The target, a polymorphic toxin type 47 domain-containing protein from Acinetobacter (possibly just one domain of it): MSAITGVKAKQISGNASKNEITQNGYSFKKGIDLDLRGKNYSNKDALNIAFEKTGVPKNEFTVTKWAVDQNGKSFPAEYRVLSGSNRGAEVSVDLGHTSNGTPGAPHVGWQTPGKKNTVGHIFLDNVNVNRSKSKD

The starting binder, a 113-residue nanobody: QVQLVESGGGLVQPGRSLRLSCAASGYNLDSAFVAWYRQAPGKQRELVASITMEGSTKYADSVKGRFTISRDNGKNTVYLQMNSLKPEDTAVYYCNVVSRDYWGQGTQVTVSS

A model of the two together, with the target as the first chain:
């Protein structure tokens, strides 16, 4: 049993609390963000939704970052559209951030193309890879 | 304006079948990520079944092998076929478009002898 620092995973729906999302001053963006915590959706489900939210066909994206999971297996952690009219669209997998004004809970992030883009987050109970080290 | 309308609920005896429908207006369910949820009295709403934009399906353990989610894009409708119904399936059943968080009003299913 690997109960070293992990208490038993306790996950009754109560983690729907917004505290982890807002602990760094981030405000949940109603109508843009999506909270899937406690609903048993997978990372793959959230990625598919994120691509839809960008409004950009999935096949225009290029994987731009890879990350490894806890077992050392590599997965895409960032997708971007690198050229064309949809340049700058992005989908990413993040464990959560510690910077002021950023969400602290695990999520798949998405952003529409262009300089006046929309940025949104799909919150999950966990993500298997992390694009960044901002979860500190 | 988007509406999701669930239908097909009712009172049935254990072991019988029902088919629920979720018909949409103002929104195209073609390749939508759609889920069925249920809520029994005094309990939290729980995910029952889902169908992804690409057609992959997923089920709660309690309904696997008995319930089937399907889509008819020609009718802009998602179905939940519920076979071998049990008293513990008694609940209000809701249709949800996951990406947009649209919900219907629900349809009551009661399984009682």
């Amino acid at each position: 049993m690997s109960a070293i620092t992990g208490v038993k995973a306790k996950q009754i729906s109560g983690n729907a609390s917004k505290n982890e999302i807002t602990q760094n001053g981030y405000s949940f963006k109603k109508g843009i963000d999506l909270d899937l915590r406690g609903k048993n959706y997978s990372n793959k489900d959230a990625l598919n939704i994120a691509f839809e939210k960008t409004g950009v066909p999935k096949n225009e994206f290029t994987v731009t970052k890879w990350a490894v999971d806890q077992n050392g297996k590599s997965f895409p952690a960032e997708y971007r559209v690198l050229s064309g009219s949809n340049r700058g669209a992005e989908v990413s997998v993040d464990l959560g951030h510690t910077s002021n004004g950023t969400p602290g809970a695990p999520h798949v992030g998405w952003q529409t193309p262009g300089k006046k883009n929309t940025v949104g987050h799909i919150f999950l109970d966990n993500v298997n890879v992390n694009r960044s080290k901002s979860k500190d | 304006q988007v509406q999701l309308v669930e239908s097909g609920g009712g009172l049935v005896q254990p072991g019988r079948s029902l088919r629920l429908s979720c018909a949409a207006s103002g929104y195209n369910l073609d390749s939508a990520f759609v889920a069925w949820y249920r809520q029994a009295p005094g309990k939290q709403r729980e995910l029952v079944a889902s169908i992804t934009m690409e057609g992959s399906t997923k089920y709660a353990d309690s309904v696997k092998g008995r319930f089937t989610i399907s889509r008819d894009n020609g009718k802009n409708t998602v179905y939940l076929q519920m076979n071998s119904l049990k008293p513990e399936d008694t609940a209000v059943y809701y249709c949800n478009v996951v990406s947009r968080d649209y919900w219907g009003q629900g349809t009551q299913v009661t399984v009682s002898s």

The site combined the target's helical residues D45, N48, I49, E52, K53 and K58 with its loop residues L34, L36, K39, Y41 and S42. The nanobody met it with all three CDR loops, plus framework residues Y37 and L47, which both touched the target's Y41. Numbering runs sequentially along each chain rather than following an antibody scheme.

None of these binders was made or tested, so every structure and outcome here is a computed prediction. Each step edited the current lead, the best design up to that point, and was compared with it.

## Step 1: S99G

S99G removed the side chain of a CDR3 serine that hydrogen-bonded to the target's E52 and, through its backbone, to the target's K53. The edit was worth a look because it sharply impaired predicted binding, and the starting design remained the lead. No reliable pose emerged. Glycine may have left a gap or made the loop too flexible.

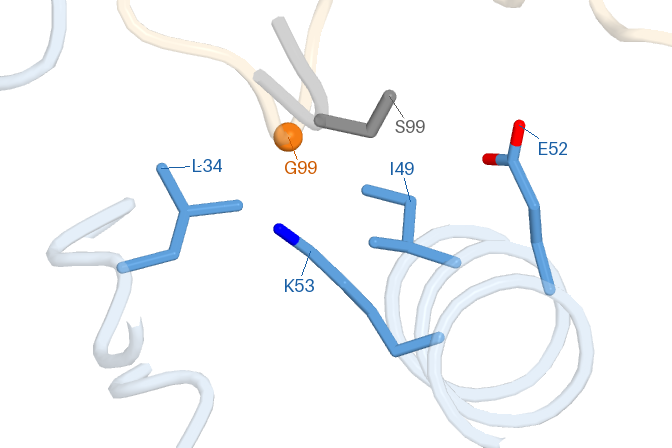
S99G near the target's L34, I49, E52 and K53, with the old side chain in gray, the new one in orange and target residues in blue. Throughout, dashed lines are the polar contacts of just the one model drawn; a bond that most other predictions lack is treated as absent in the text.

## Step 2: S99H

S99H put a ring in place of the same serine, beside the target's E52 and K53. The mutation severely compromised predicted affinity and was dropped. The complex could not be modelled with confidence. Histidine can form hydrogen bonds too, so its bulk was the likelier problem.

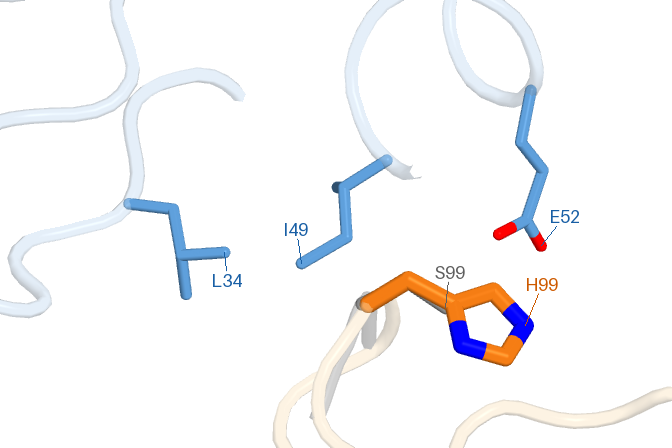
S99H laid onto the earlier pose, near the target's L34, I49 and E52.

## Step 3: S99A

Next came S99A, removing just the hydroxyl that bonded to the target's E52. Predicted affinity improved, and this became the current lead.

A99 packed against the target's E52 and K53 and kept the backbone bond to K53. The binder's F33 gained a backbone hydrogen bond to E52 and its V98 reached the target's L36, although its M53 lost touch with the target's N48. A methyl group probably fitted snugly against the carbon stems of the two charged side chains.

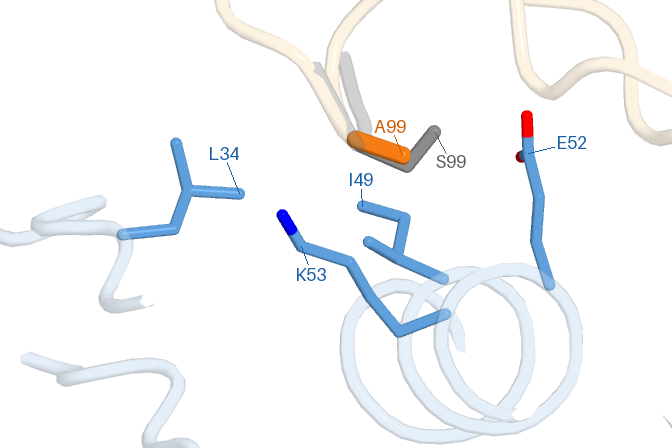
S99A with the old binder laid onto the new pose, near the target's L34, I49, E52 and K53.

## Step 4: Y27R

Y27R replaced a CDR1 tyrosine that hydrogen-bonded to the target's E52. It was predicted to impair binding badly and was discarded. Arginine might seem a natural partner for glutamate, but no dependable pose was found. Perhaps the tyrosine ring held the bond in position or supported the loop.

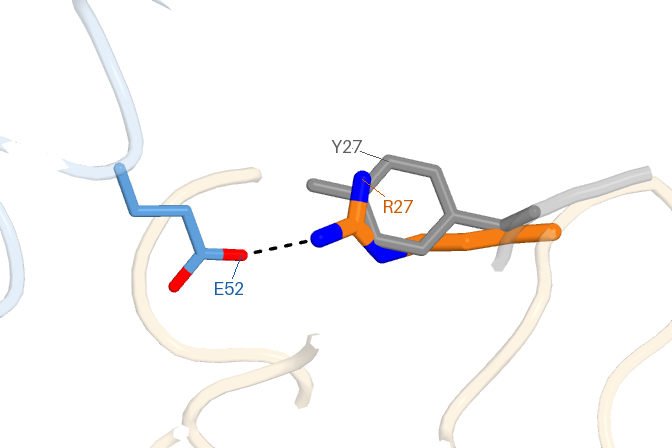
Y27R beside the target's E52.

## Step 5: F33I

F33I changed the CDR1 phenylalanine that lay against the target's Y41, D45, N48 and I49 and made a backbone bond to E52. The mutation cost a great deal of predicted affinity, so the lead stood. The model gave no convincing placement, suggesting that a branched hydrophobic side chain could not substitute for a broad, flat ring.

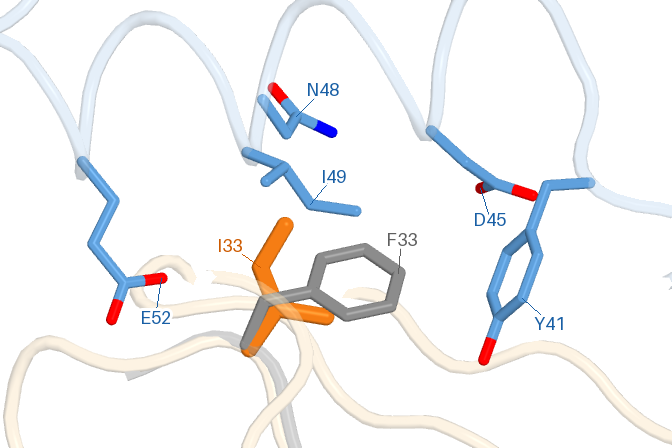
F33I laid onto the earlier pose, near the target's Y41, D45, N48, I49 and E52.

## Step 6: N96Y/V98I

N96Y/V98I enlarged two CDR3 residues. N96 had only grazed the target's Y41, while V98 packed against the target's L36, Y41 and I49. Predicted affinity worsened, and neither edit was kept.

The pose shifted, Y96 found no steady partner, and I98 kept Y41 and I49 but lost L36. The binder's M53 regained the target's N48, its E54 formed a salt bridge with the target's K58, and its R100 left the like-charged K53 of the target. These apparent gains did not compensate. Extra bulk may have disturbed the hydrophobic fit, though neither edit can be singled out.

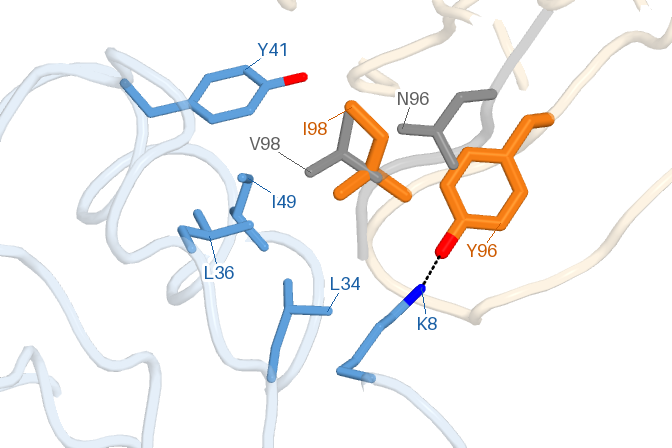
N96Y/V98I near the target's L34, L36, Y41 and I49.

## Step 7: A99L

A99L enlarged the alanine tucked against the target's E52 and K53. The result was telling: predicted binding fell steeply, and alanine stayed. As with histidine, there was no trustworthy pose. With a polar and a nonpolar large residue both faring badly, space seemed to be the limit.

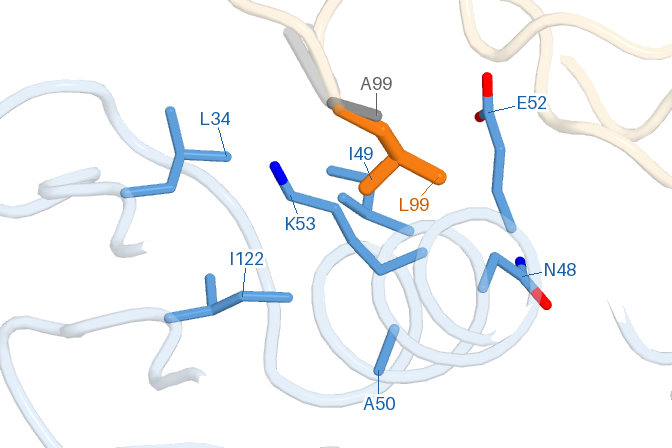
A99L laid onto the earlier pose, with surrounding target residues including L34, I49, E52 and K53.

## Step 8: F33W/V98P

F33W/V98P altered two binder residues that shared the target's Y41 and I49, with F33 also touching D45, N48 and E52, and V98 touching L36. The pair heavily compromised predicted affinity and was set aside. The binder had no well-defined position. Tryptophan could have crowded the site, proline could have distorted CDR3, or both.

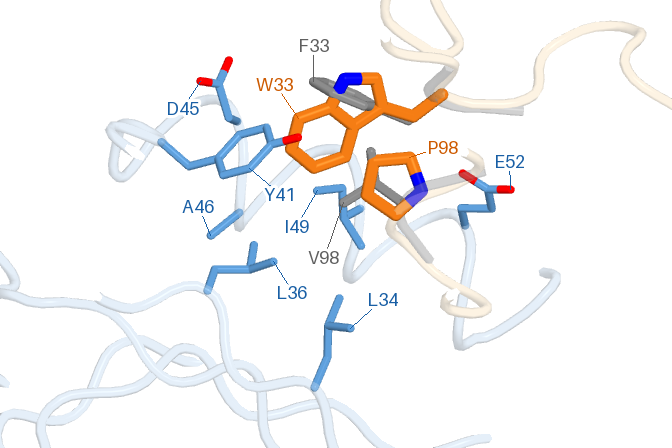
F33W/V98P laid onto the earlier pose, with target residues including L36, Y41, D45, I49 and E52.

## Step 9: K58N

K58N neutralized the binder's CDR2 lysine, which formed a salt bridge with the target's D45. Predicted affinity was roughly maintained, and the lead kept its lysine. N58 only brushed D45, so the bridge apparently added little. Exposed charge pairs often gain little over contact with water.

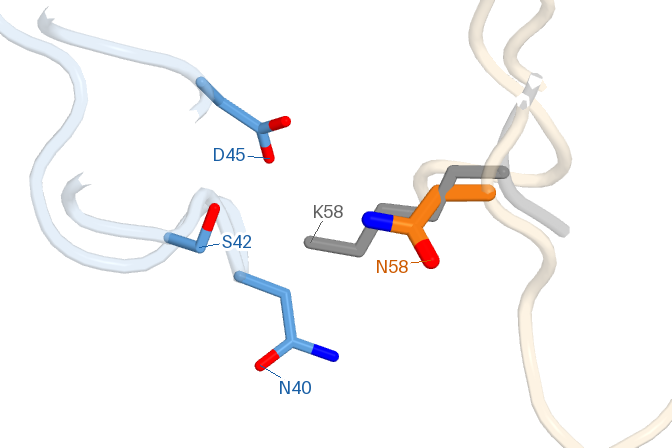
The binder's K58N near the target's N40, S42 and D45.

## Step 10: F33A/A99G

F33A/A99G stripped the ring covering the target's Y41, D45, N48 and I49, along with the methyl against its E52 and K53. The pair greatly impaired predicted binding and was not carried forward. No credible pose remained. Glycine at 99 had been enough to do this in step 1, so the result said little about F33A itself.

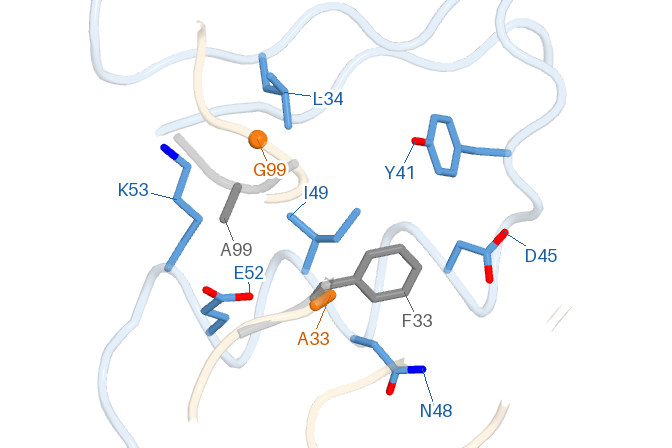
F33A/A99G laid onto the earlier pose, with target residues including Y41, D45, I49, E52 and K53.

## Step 11: S31T/R100F

S31T/R100F changed a CDR1 serine that scarcely touched the target's E52 and a CDR3 arginine close to the target's positively charged K53. Together the mutations boosted predicted affinity, and both entered the current lead.

The pose shifted. T31 still only skimmed E52, while F100 packed against K53. Trading charge repulsion for an aromatic ring against lysine is a plausible explanation, but neither edit was tried alone, so the gain belongs to the pair.

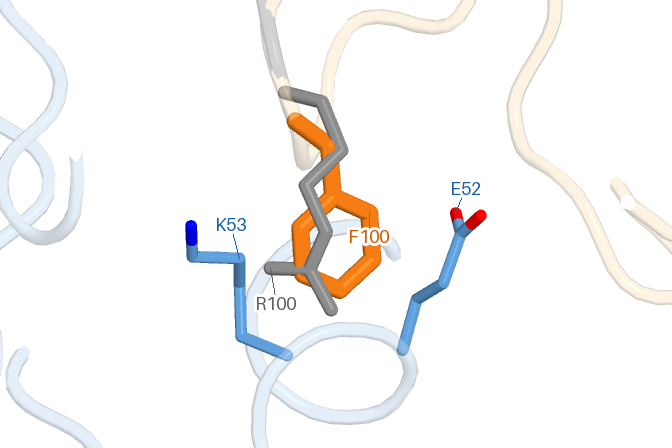
R100F beside the target's E52 and K53.

## Step 12: V98K

V98K put a charge where the binder's valine met the target's L36, Y41 and I49. Predicted affinity worsened dramatically, and valine was retained. The model could not settle on a pose, probably because a long, charged side chain suited this hydrophobic patch poorly.

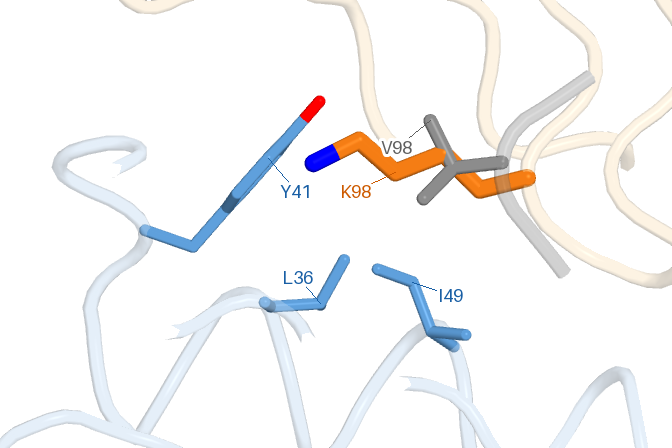
V98K laid onto the earlier pose, near the target's L36, Y41 and I49.

## Step 13: M53Q

M53Q replaced a CDR2 methionine that by now had no steady contact with the target. The edit deserved attention because it improved predicted binding, giving a new current lead.

Q53 packed against the target's N48 and hydrogen-bonded to both the N48 backbone and E52. Glutamine has roughly methionine's reach but ends in an amide, which likely suited this polar stretch of helix better.

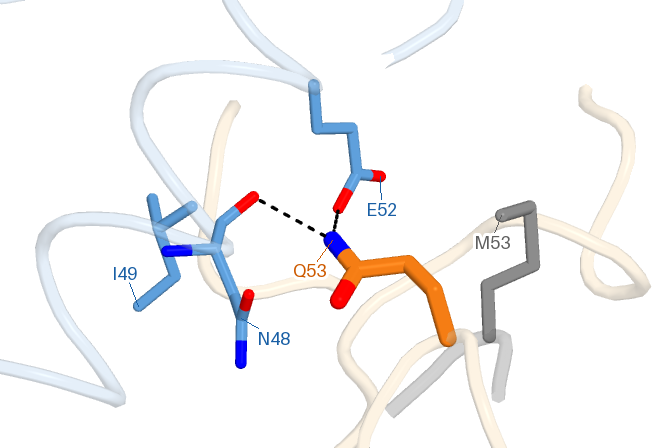
M53Q near the target's N48, I49 and E52.

## Step 14: A99T

A99T added a hydroxyl and a methyl to the alanine resting on the target's E52 and K53. The mutation compromised predicted affinity, so alanine stayed.

T99 kept alanine's contacts, reached the target's I49 and hydrogen-bonded to E52. However, the binder lost F33's backbone bond to E52 and V98's packing on the target's L36, the very contacts gained when serine became alanine. A hydroxyl here seemed to win a local bond at its neighbors' expense.

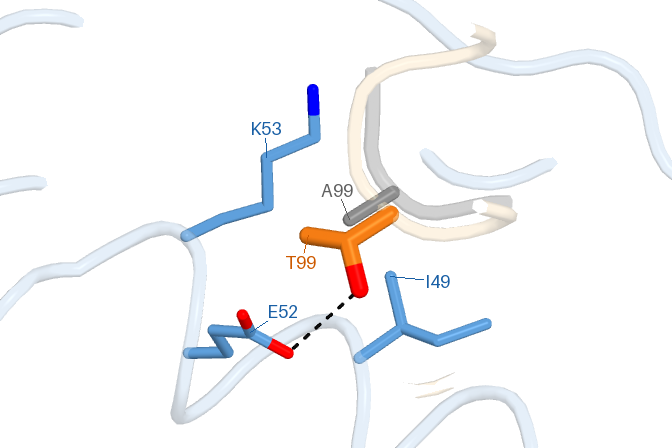
A99T with the old binder laid onto the new pose, near the target's I49, E52 and K53.

## Step 15: F33L

F33L replaced the ring that now packed against the target's Y41, D45 and I49, with a backbone bond to E52. Predicted affinity dropped sharply, and the lead was unchanged. L33 preserved the other contacts but lost Y41. Together with F33I, this suggested that the aromatic ring's reach to Y41 mattered more than hydrophobicity alone.

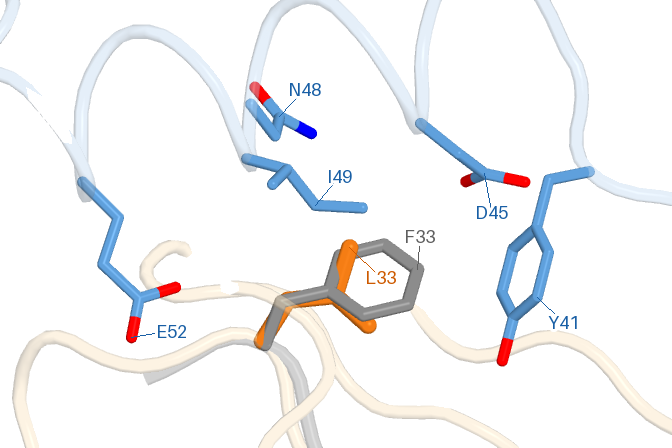
F33L near the target's Y41, D45, N48, I49 and E52.

## Step 16: F33Y/Q53L

F33Y/Q53L added a hydroxyl to the ring on the target's Y41, D45 and I49, and removed the amide bonded to the target's N48 and E52. The combination was instructive, because it severely impaired predicted binding. It was dropped.

Y33 kept phenylalanine's contacts, touched N48 and hydrogen-bonded to D45. L53 had no stable contact, and the binder's L47 came away from the target's Y41. Losing glutamine's bonds may have hurt, but tyrosine could also have unsettled the fit, and the two were not separated.

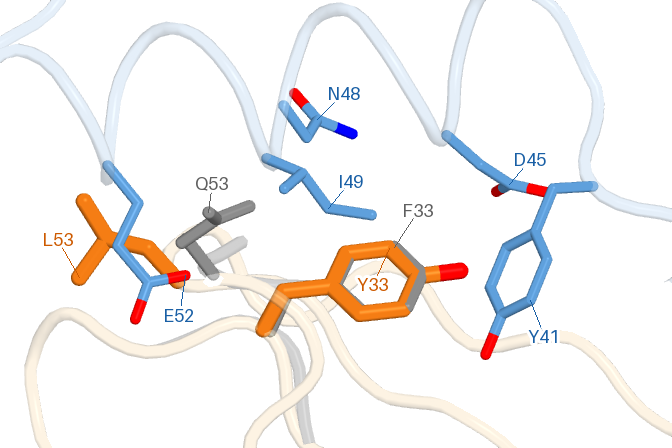
F33Y/Q53L near the target's Y41, D45, N48, I49 and E52.

## Step 17: T31K

T31K put a positive charge in place of the binder's threonine at the fringe of the target's E52. The mutation left predicted affinity about the same, and threonine stayed. K31 made only glancing contact and no salt bridge, consistent with a peripheral position.

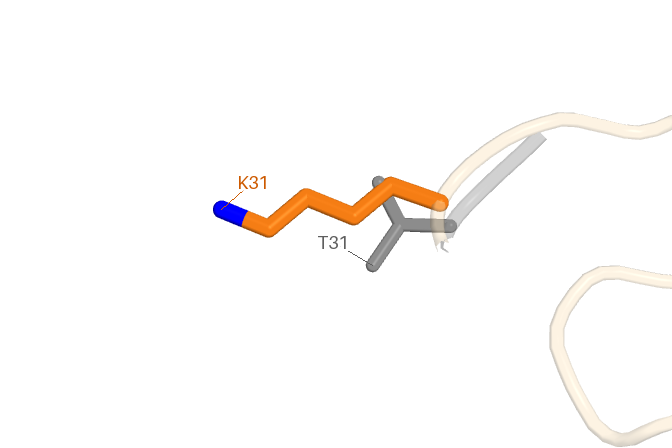
T31K, with no target residue close enough to be drawn.

## What the target wants

The best design came from step 13 and carried S31T/M53Q/S99A/R100F. It was predicted to bind far better than the start, with a confidently modelled interface.

Its sequence: QVQLVESGGGLVQPGRSLRLSCAASGYNLDTAFVAWYRQAPGKQRELVASITQEGSTKYADSVKGRFTISRDNGKNTVYLQMNSLKPEDTAVYYCNVVAFDYWGQGTQVTVSS

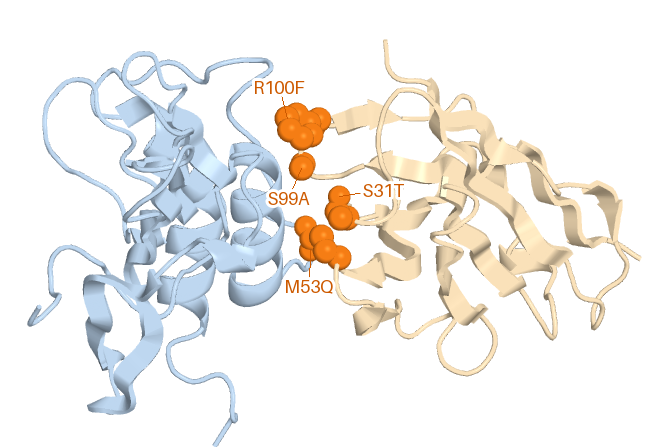
The final complex, with the target in pale blue, the binder in pale orange and side chains that differ from the start as orange spheres.

The predictions favor a closely fitted hydrophobic center. The binder's F33 and V98 covered the target's Y41 and I49, with V98 also reaching L36 and the framework's Y37 and L47 flanking Y41. Keep phenylalanine at 33, where aliphatic replacements fared very badly and other rings were tried only in pairs. Keep a compact nonpolar residue at 98, and avoid lysine there.

Against the target's E52 and K53, the predictions favor alanine at binder position 99. Serine and threonine did less well, and glycine, histidine and leucine far worse. Next door, phenylalanine at 100 appears preferable to a positive charge facing K53, though it arrived together with S31T.

Around the target's N48 and E52, they favor neutral hydrogen-bond donors, with the binder's Y27 and Q53 doing that work. Binder positions 31 and 58 look more forgiving. Avoid adding a charge or hydroxyl simply because a partner is nearby: in these models, a new polar contact helped when the surrounding packing stayed intact.